Side-chain chemistry at a nanobody interface with a bacterial cyclase

The site considered here mixes exposed polar and charged side chains with hydrophobic ones, spread over helices, loops and a strand. A binder must cover the nonpolar surface while compensating the polar groups that it takes out of water. The target is a cyclase from the Terrabacteria group, possibly a single domain of it, and the binder is a 115-residue nanobody. All structures and binding outcomes described here are computed, and none is measured.

Target sequence: MSYVVFRAKVADYDTWKQVFDEDATDRKSGGSEGGQLFRDASDPNLVFILFKWDLDKAREYGQSQHLQKKMQEAGVTEAPDIFFMEEVGQLSS

Starting nanobody: QVQLQESGGGLVQAGGSLRLSCAVSGITVSDYALYWYRQAPGKQRELVAIIPLKGKTHYADSAKGRFTISRDNTKNTVYLQMDNLKPEDTAVYYCNALINFEFYWGQGTQVTVSS

The two are predicted to dock like this:
Amino acid sequence: MSYVVFRAKVADYDTWKQVFDEDATDRKSGGSEGGQLFRDASDPNLVFILFKWDLDKAREYGQSQHLQKKMQEAGVTEAPDIFFMEEVGQLSS
Amino acid sequence: QVQLQESGGGLVQAGGSLRLSCAVSGITVSDYALYWYRQAPGKQRELVAIIPLKGKTHYADSAKGRFTISRDNTKNTVYLQMDNLKPEDTAVYYCNALINFEFYWGQGTQVTVSS
């Protein structure tokens, strides 16, 4: 099963979250099956997302004009990190 | 190809003002988020201000109330108005743009604030 990890620092979480939520329909149409959104426990402007997503579709979505435009509204303060991953196991503890 | 060129830096007395300019080519500033960063000697580069494509500008705490980011779409130029300058504002100031998940940087302009 494949996943995408997205890590970003943002200038203002609430502004970023609004832009992120506006993108939800486009992500679903682009093949995202949802995921989990996290905020760092010490830095509330550091966000981390684990998406369930077919990797070919996720790469196509990452290159789309509409995502590029959303990134111009999001207020990231560093270049984001994006990792395309395959699950290799599950841990009981 | 994208190029960003800062100007307007210099030596200024504490309490004074400077306006930095960033001439941009290769992209249209009205289509991109634009940023100012600064780096003092021996320190990490830090965010100063963001003017996003839409929505409100953002300022680092050290800049709020003293600095103003703006853009002039007809000149394809981004500005940083810096008022009430302090010696702690001494740094190389860089403008940059976020393009395809990467930051593109200018060469920087030196601002030196004497007490």
């Amino acid at each position: 099963m494949s996943y995408v990890v997205f890590r970003a620092k943002v200038a203002d979480y609430d502004t970023w979250k609004q832009v992120f939520d506006e993108d939800a329909t486009d992500r679903k149409s682009g093949g995202s099956e949802g995921g989990q959104l996290f905020r760092d426990a010490s830095d509330p402007n550091l966000v981390f997302i684990l998406f369930k997503w077919d990797l070919d579709k996720a790469r196509e979505y990452g290159q789309s004009q509409h995502l590029q435009k959303k990134m111009q509204e999001a207020g990231v303060t560093e270049a984001p990190d994006i990792f395309f991953m395959e699950e290799v196991g599950q841990l009981s503890s | 190809q994208v190029q960003l060129q800062e100007s307007g830096g210099g030596l200024v007395q504490a309490g004074g003002s400077l306006r930095l300019s960033c001439a941009v080519s290769g992209i249209t500033v009205s289509d991109y988020a634009l940023y100012w960063y600064r780096q003092a000697p021996g320190k990490q580069r830090e965010l100063v201000a963001i003017i996003p494509l839409k929505g409100k500008t953002h300022y680092a705490d050290s800049a709020k109330g003293r600095f103003t980011i703006s853009r002039d779409n007809t000149k394809n130029t981004v500005y940083l108005q810096m008022d009430n300058l302090k010696p702690e504002d001494t740094a190389v100031y860089y403008c940059n743009a976020l393009i395809n998940f990467e930051f593109y940087w200018g060469q920087g302009t030196q601002v030196t604030v004497s007490s």

Residues are numbered sequentially along each chain, without an antibody numbering scheme. Mutations always belong to the binder, and each candidate is compared with the parent sequence, the best design up to that point.

With H58I in CDR2, the predicted affinity for the target stays about where it was. Histidine and isoleucine both rest against the target's loop residue A11, so the exchange offers no new contact, and H58 is retained.

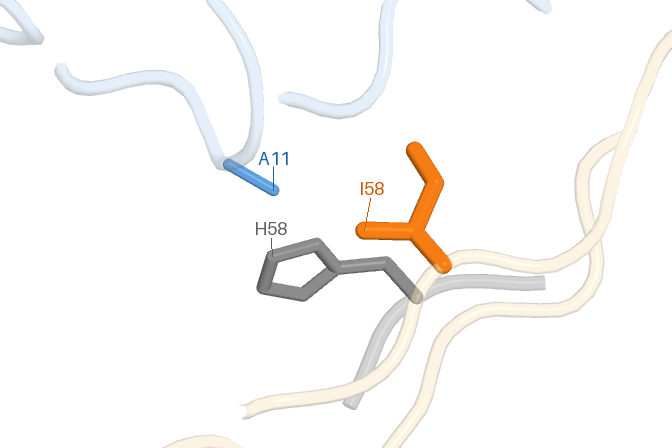
H58I beside target A11, with the old side chain in gray, the new one in orange and target residues in blue. These views use one predicted model apiece and draw its polar contacts as dashes; the text counts only contacts that most of the models share.

F103P, in CDR3, leaves the modelled hold on the target far looser. F103 lies against T77 and E78 in a target loop, whereas the proline variant cannot be placed reliably. Proline removes the aromatic surface and constrains the backbone, and either effect could be responsible.

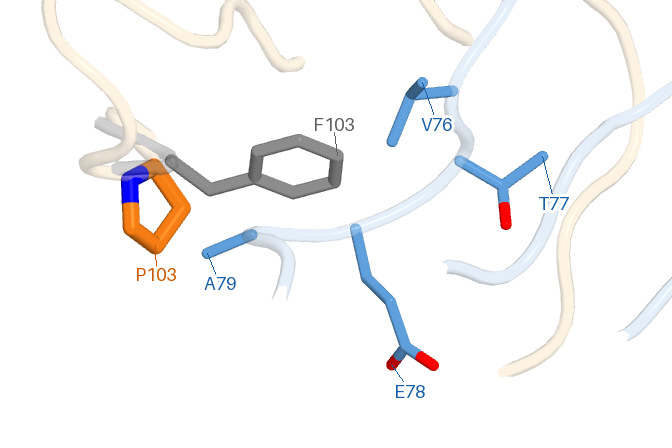
F103P near the target loop from V76 to A79.

The binder bearing Y32K in CDR1 is predicted to stick about as well as the parent sequence. Tyrosine leans on the target's helical Q72, which lysine only grazes, and binder F101 loses contact with target Q68. These losses seem tolerable, but the mutation is not adopted.

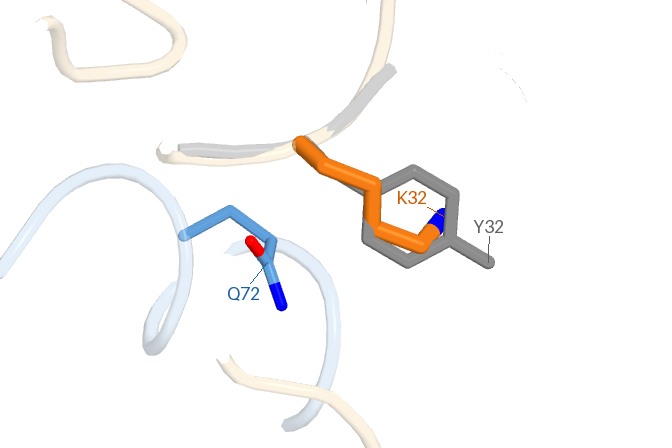
Y32K next to target Q72.

If we introduce P52L/L98F, in CDR2 and CDR3 respectively, the model shows tighter binding. P52 scarcely reaches target Q72, while leucine settles against target E73. F98 keeps the leucine's contact with target M71 and its backbone hydrogen bond to Q72, and extends to V76 and P80, a nonpolar cluster well suited to a ring. Binder Y35, K56 and H58 also gain contacts with target V76, T15 and D12, respectively. The credit cannot be divided between the mutations, and both enter the parent sequence.

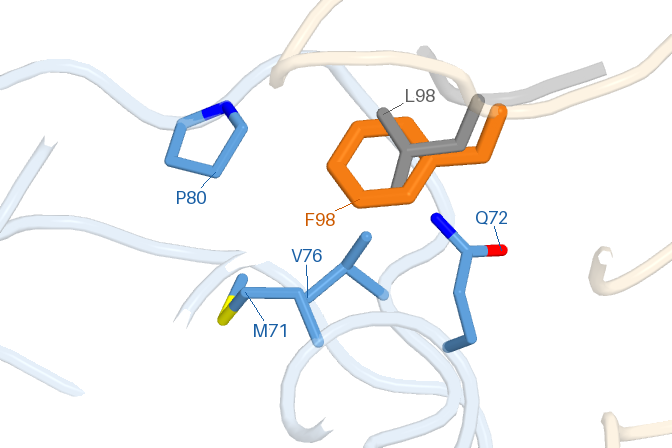
L98F, one mutation of the pair, among target M71, Q72, V76 and P80.

If the binder takes on Y35R/L53E, in CDR1 and CDR2, its engagement is expected to be impaired. Arginine preserves the tyrosine's hydrogen bond to the backbone of target V76 but loses the packing there. Glutamate forms a salt bridge with target K69, yet places its negative charge close to target E73, where leucine made an uncharged contact. Either change could outweigh the salt bridge, and the pair is discarded.

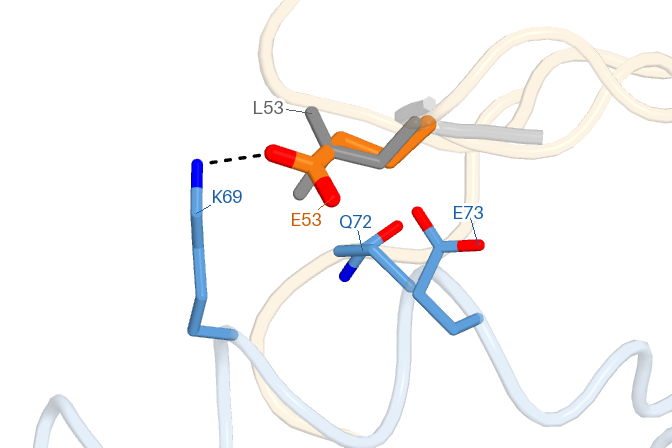
L53E, one mutation of the pair, facing target K69, Q72 and E73.

For F101Y in CDR3, the computed effect on engagement is an improvement. The ring remains against target M71, P80 and I82, and trades L67 and Q68 for G62, whose backbone accepts a hydrogen bond from the new hydroxyl. A polar tip probably suits this hydrophobic patch because a partner waits at its edge. Y101 joins the parent sequence.

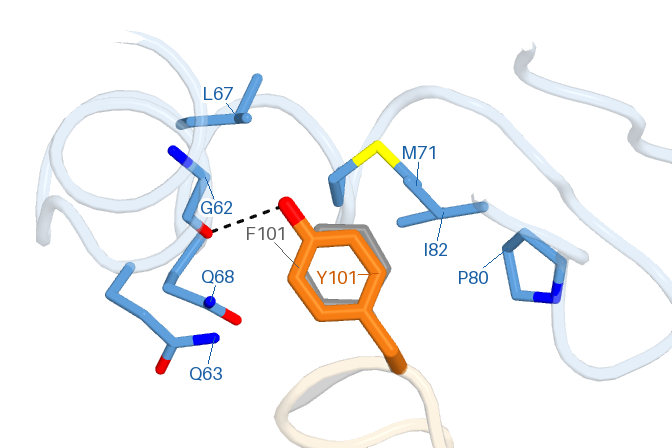
F101Y with target G62, L67, Q68, M71, P80 and I82.

With F103Y, the predicted affinity falls steeply. In the parent sequence, F103 spans the target loop from V76 to A79. Tyrosine hydrogen-bonds to the backbone of T77, E78 and A79 but gives up packing with V76 and T77, while binder Y101 loses target M71. Accommodating the hydroxyl appears to cost more in nonpolar fit than the bonds return, so F103 stays.

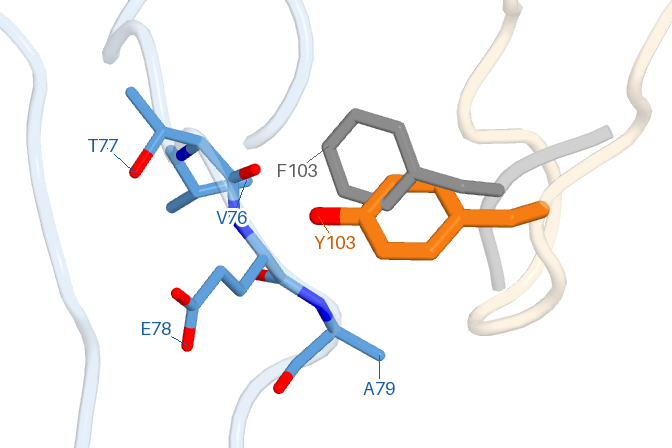
F103Y along target V76, T77, E78 and A79.

Y32S leaves the modelled hold looser and is rejected. Serine hardly reaches target Q72, and binder F103 slips away from target V76. Lysine also made little contact here without penalty, albeit in an earlier parent, so the Q72 contact alone does not explain the result.

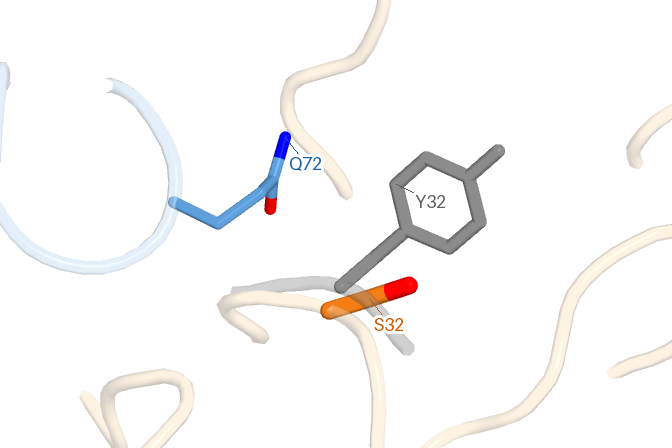
Y32S beside target Q72.

The binder bearing F98V is predicted to stick far worse than the parent sequence. The backbone bond to target Q72 survives, but the packing with M71, V76 and P80 disappears, as do the links from binder N100 to target Q68 and from binder F103 to V76. Valine is presumably too short to fill this space, and F98 is kept.

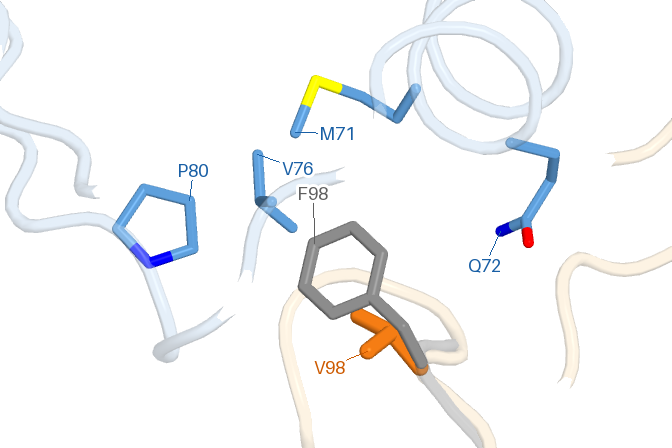
F98V amid target M71, Q72, V76 and P80.

If we introduce L53V, the model shows essentially steady binding. Leucine lies across target K69, Q72 and E73 and shares a backbone hydrogen bond with Q72, while valine retains only the Q72 packing. The extra contacts appear dispensable, although L53 remains in the parent sequence.

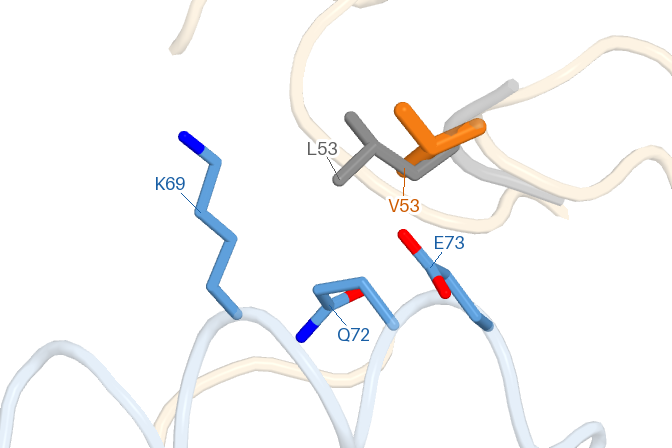
L53V opposite target K69, Q72 and E73.

If the binder takes on D31E in CDR1, its engagement is expected to be preserved. Both acids sit at the margin of the interface, only brushing target Q72. The added methylene finds no partner, and the mutation is not carried forward.

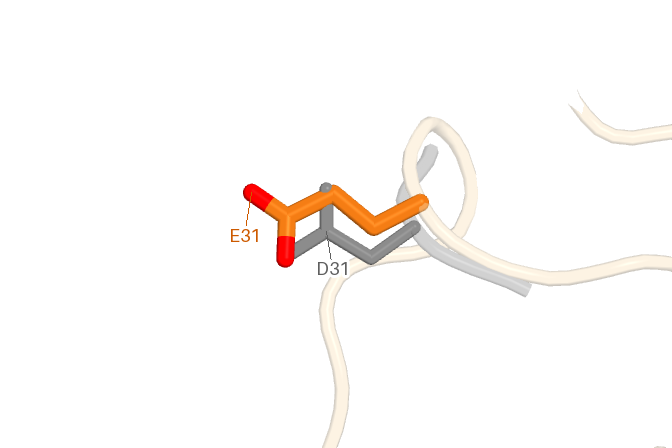
D31E, with no target residue close enough to be drawn.

For Y35M, the computed engagement is reduced. Tyrosine both packs against target V76 and bonds to its backbone, whereas methionine merely skims V76 and T77. Binder L52 and F103 also lose target E73 and V76, respectively. A flexible, hydrophobic chain seems a poor substitute for the ring and hydroxyl, and Y35 stays.

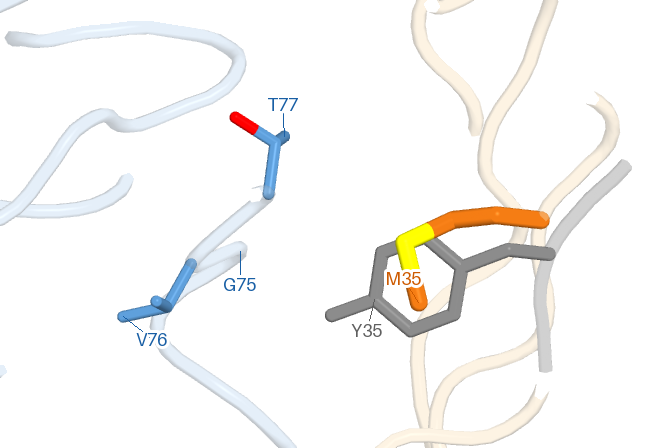
Y35M near target G75, V76 and T77.

With I50K in CDR2, the predicted affinity drops sharply. Isoleucine lies just within reach of target A11, G75 and T77, and the lysine variant yields no dependable complex. A long, charged side chain may be hard to accommodate between these loops, though no contacts are available to confirm this. I50 is retained.

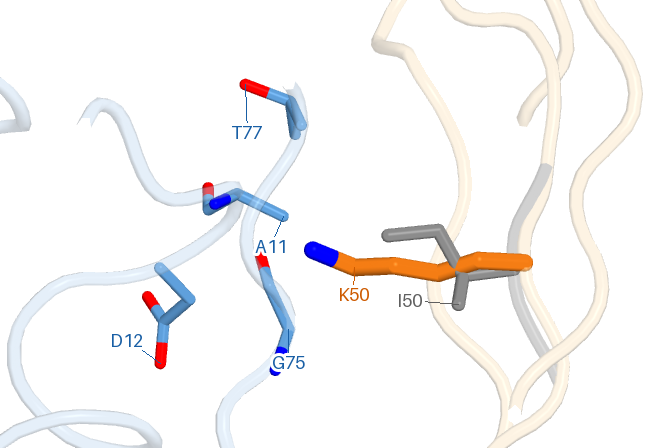
I50K, laid onto the parent's pose, with target A11, D12, G75 and T77.

H58I, now made in the parent carrying P52L/L98F/F101Y, leaves the modelled hold tighter. Histidine here touches target A11 and hydrogen-bonds to its backbone, while isoleucine gives up the bond and packs against both A11 and D12. The wider contact may explain why a previously neutral mutation now helps. I58 enters the parent sequence.

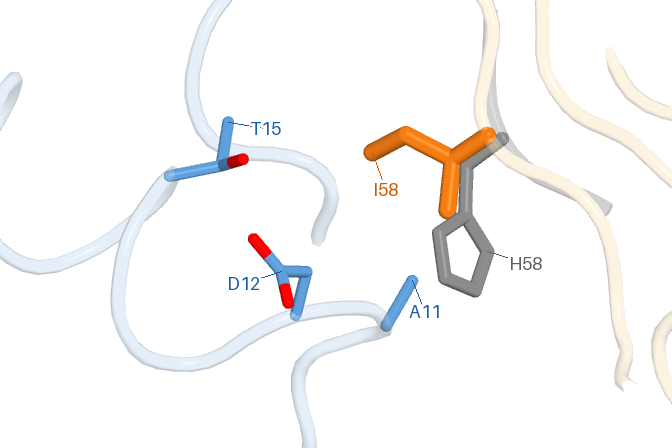
H58I beside target A11, D12 and T15.

The binder bearing A33S in CDR1 is predicted to stick about as well as the parent sequence. The backbone bond to target Q72 persists, and a hydroxyl hydrogen bond replaces the methyl group's packing with that residue. The trade appears even, and A33 remains.

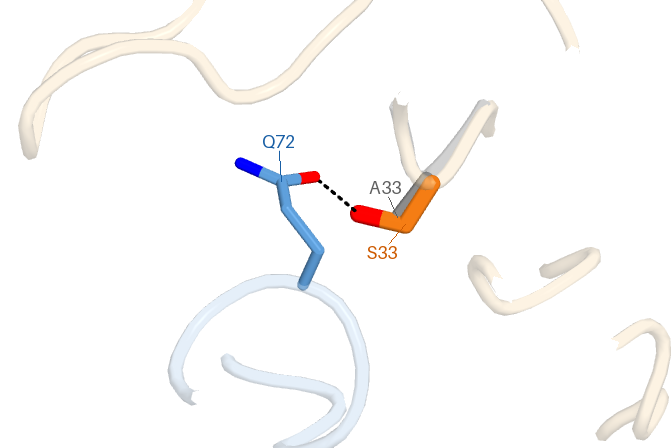
A33S against target Q72.

If we introduce Y35I, the model shows far looser binding. Isoleucine loses the tyrosine's hydrogen bond and packing at target V76, making only glancing contact with V76 and T77. Binder K54 exchanges its backbone bond to target E73 for a salt bridge, which does not rescue the candidate. As with methionine, hydrophobicity alone seems insufficient, and Y35 is kept.

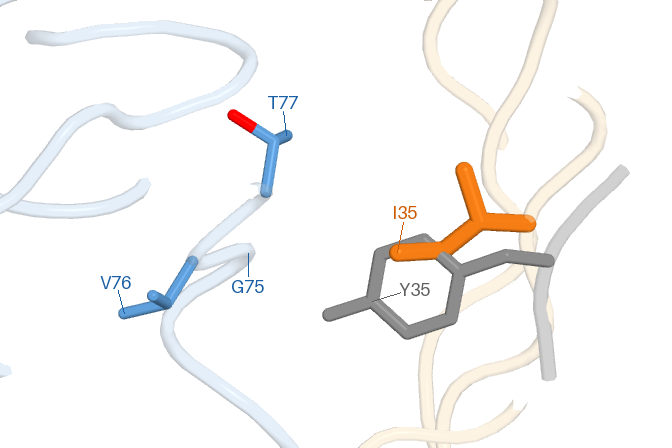
Y35I facing target G75, V76 and T77.

If the binder takes on L52Q, its engagement is expected to be severely impaired. Glutamine keeps leucine's contact with target E73 and adds a hydrogen bond to its backbone. However, binder L53 and K54 lose their backbone bonds to target Q72 and E73, and L53 no longer rests on E73. The amide may unseat CDR2 in satisfying its own polarity, so L52 stays.

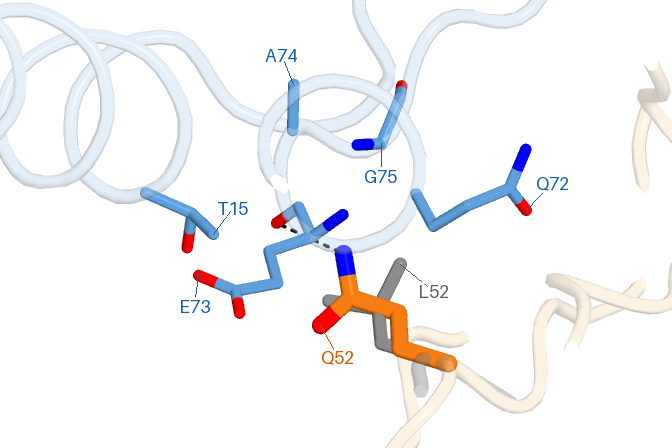
L52Q with target T15, Q72, E73, A74 and G75.

For Y32R, the computed engagement is comparable to that of the parent sequence. Arginine lies against target Q72 as tyrosine does, and binder N100 gains a backbone bond to target Q68. Together with the lysine and serine results, this suggests that size matters more here than aromaticity. Y32 is retained.

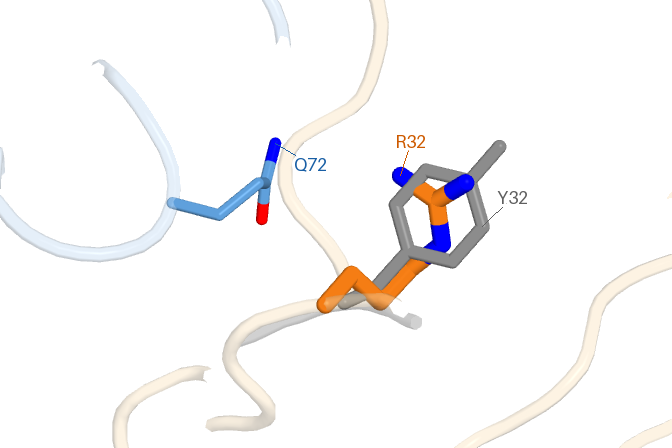
Y32R alongside target Q72.

The best design overall carries P52L/H58I/L98F/F101Y. It is predicted to bind far better than the starting nanobody, with a confidently modelled interface.

Final nanobody: QVQLQESGGGLVQAGGSLRLSCAVSGITVSDYALYWYRQAPGKQRELVAIILLKGKTIYADSAKGRFTISRDNTKNTVYLQMDNLKPEDTAVYYCNAFINYEFYWGQGTQVTVSS

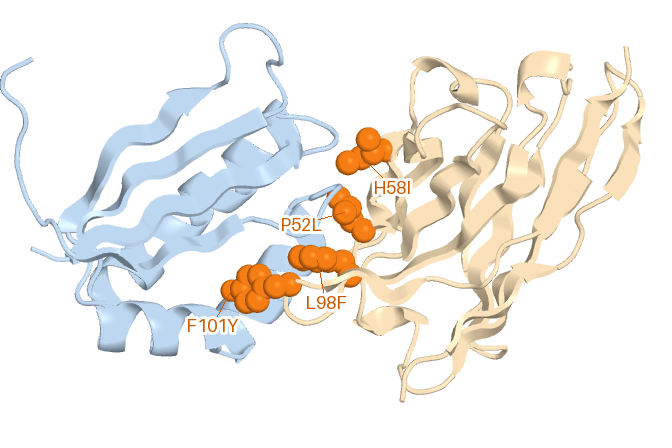
The final complex, with the target in pale blue, the binder in pale orange and the side chains that differ from the start as orange spheres.

For this target, the predictions favor aromatic coverage of the surface running from M71 through the V76 to P80 loop to I82. On the binder, that means phenylalanine at 98 and 103, and tyrosine at 35 and 101, where the hydroxyls reach the backbone of target V76 and G62. In CDR2 they favor nonpolar side chains, with leucine at 52 against target E73 and, in this background, isoleucine at 58 against target A11 and D12. Binder positions 31, 33 and 53 tolerate conservative changes, and 32 accepts several large side chains.

The predictions disfavor small residues at binder positions 32 and 98, aliphatic replacements at 35, lysine at 50, glutamine at 52, and proline or tyrosine at 103. An added hydrogen bond or salt bridge is no assurance of a predicted gain, and appears most useful when the surrounding packing and backbone bonds largely survive it.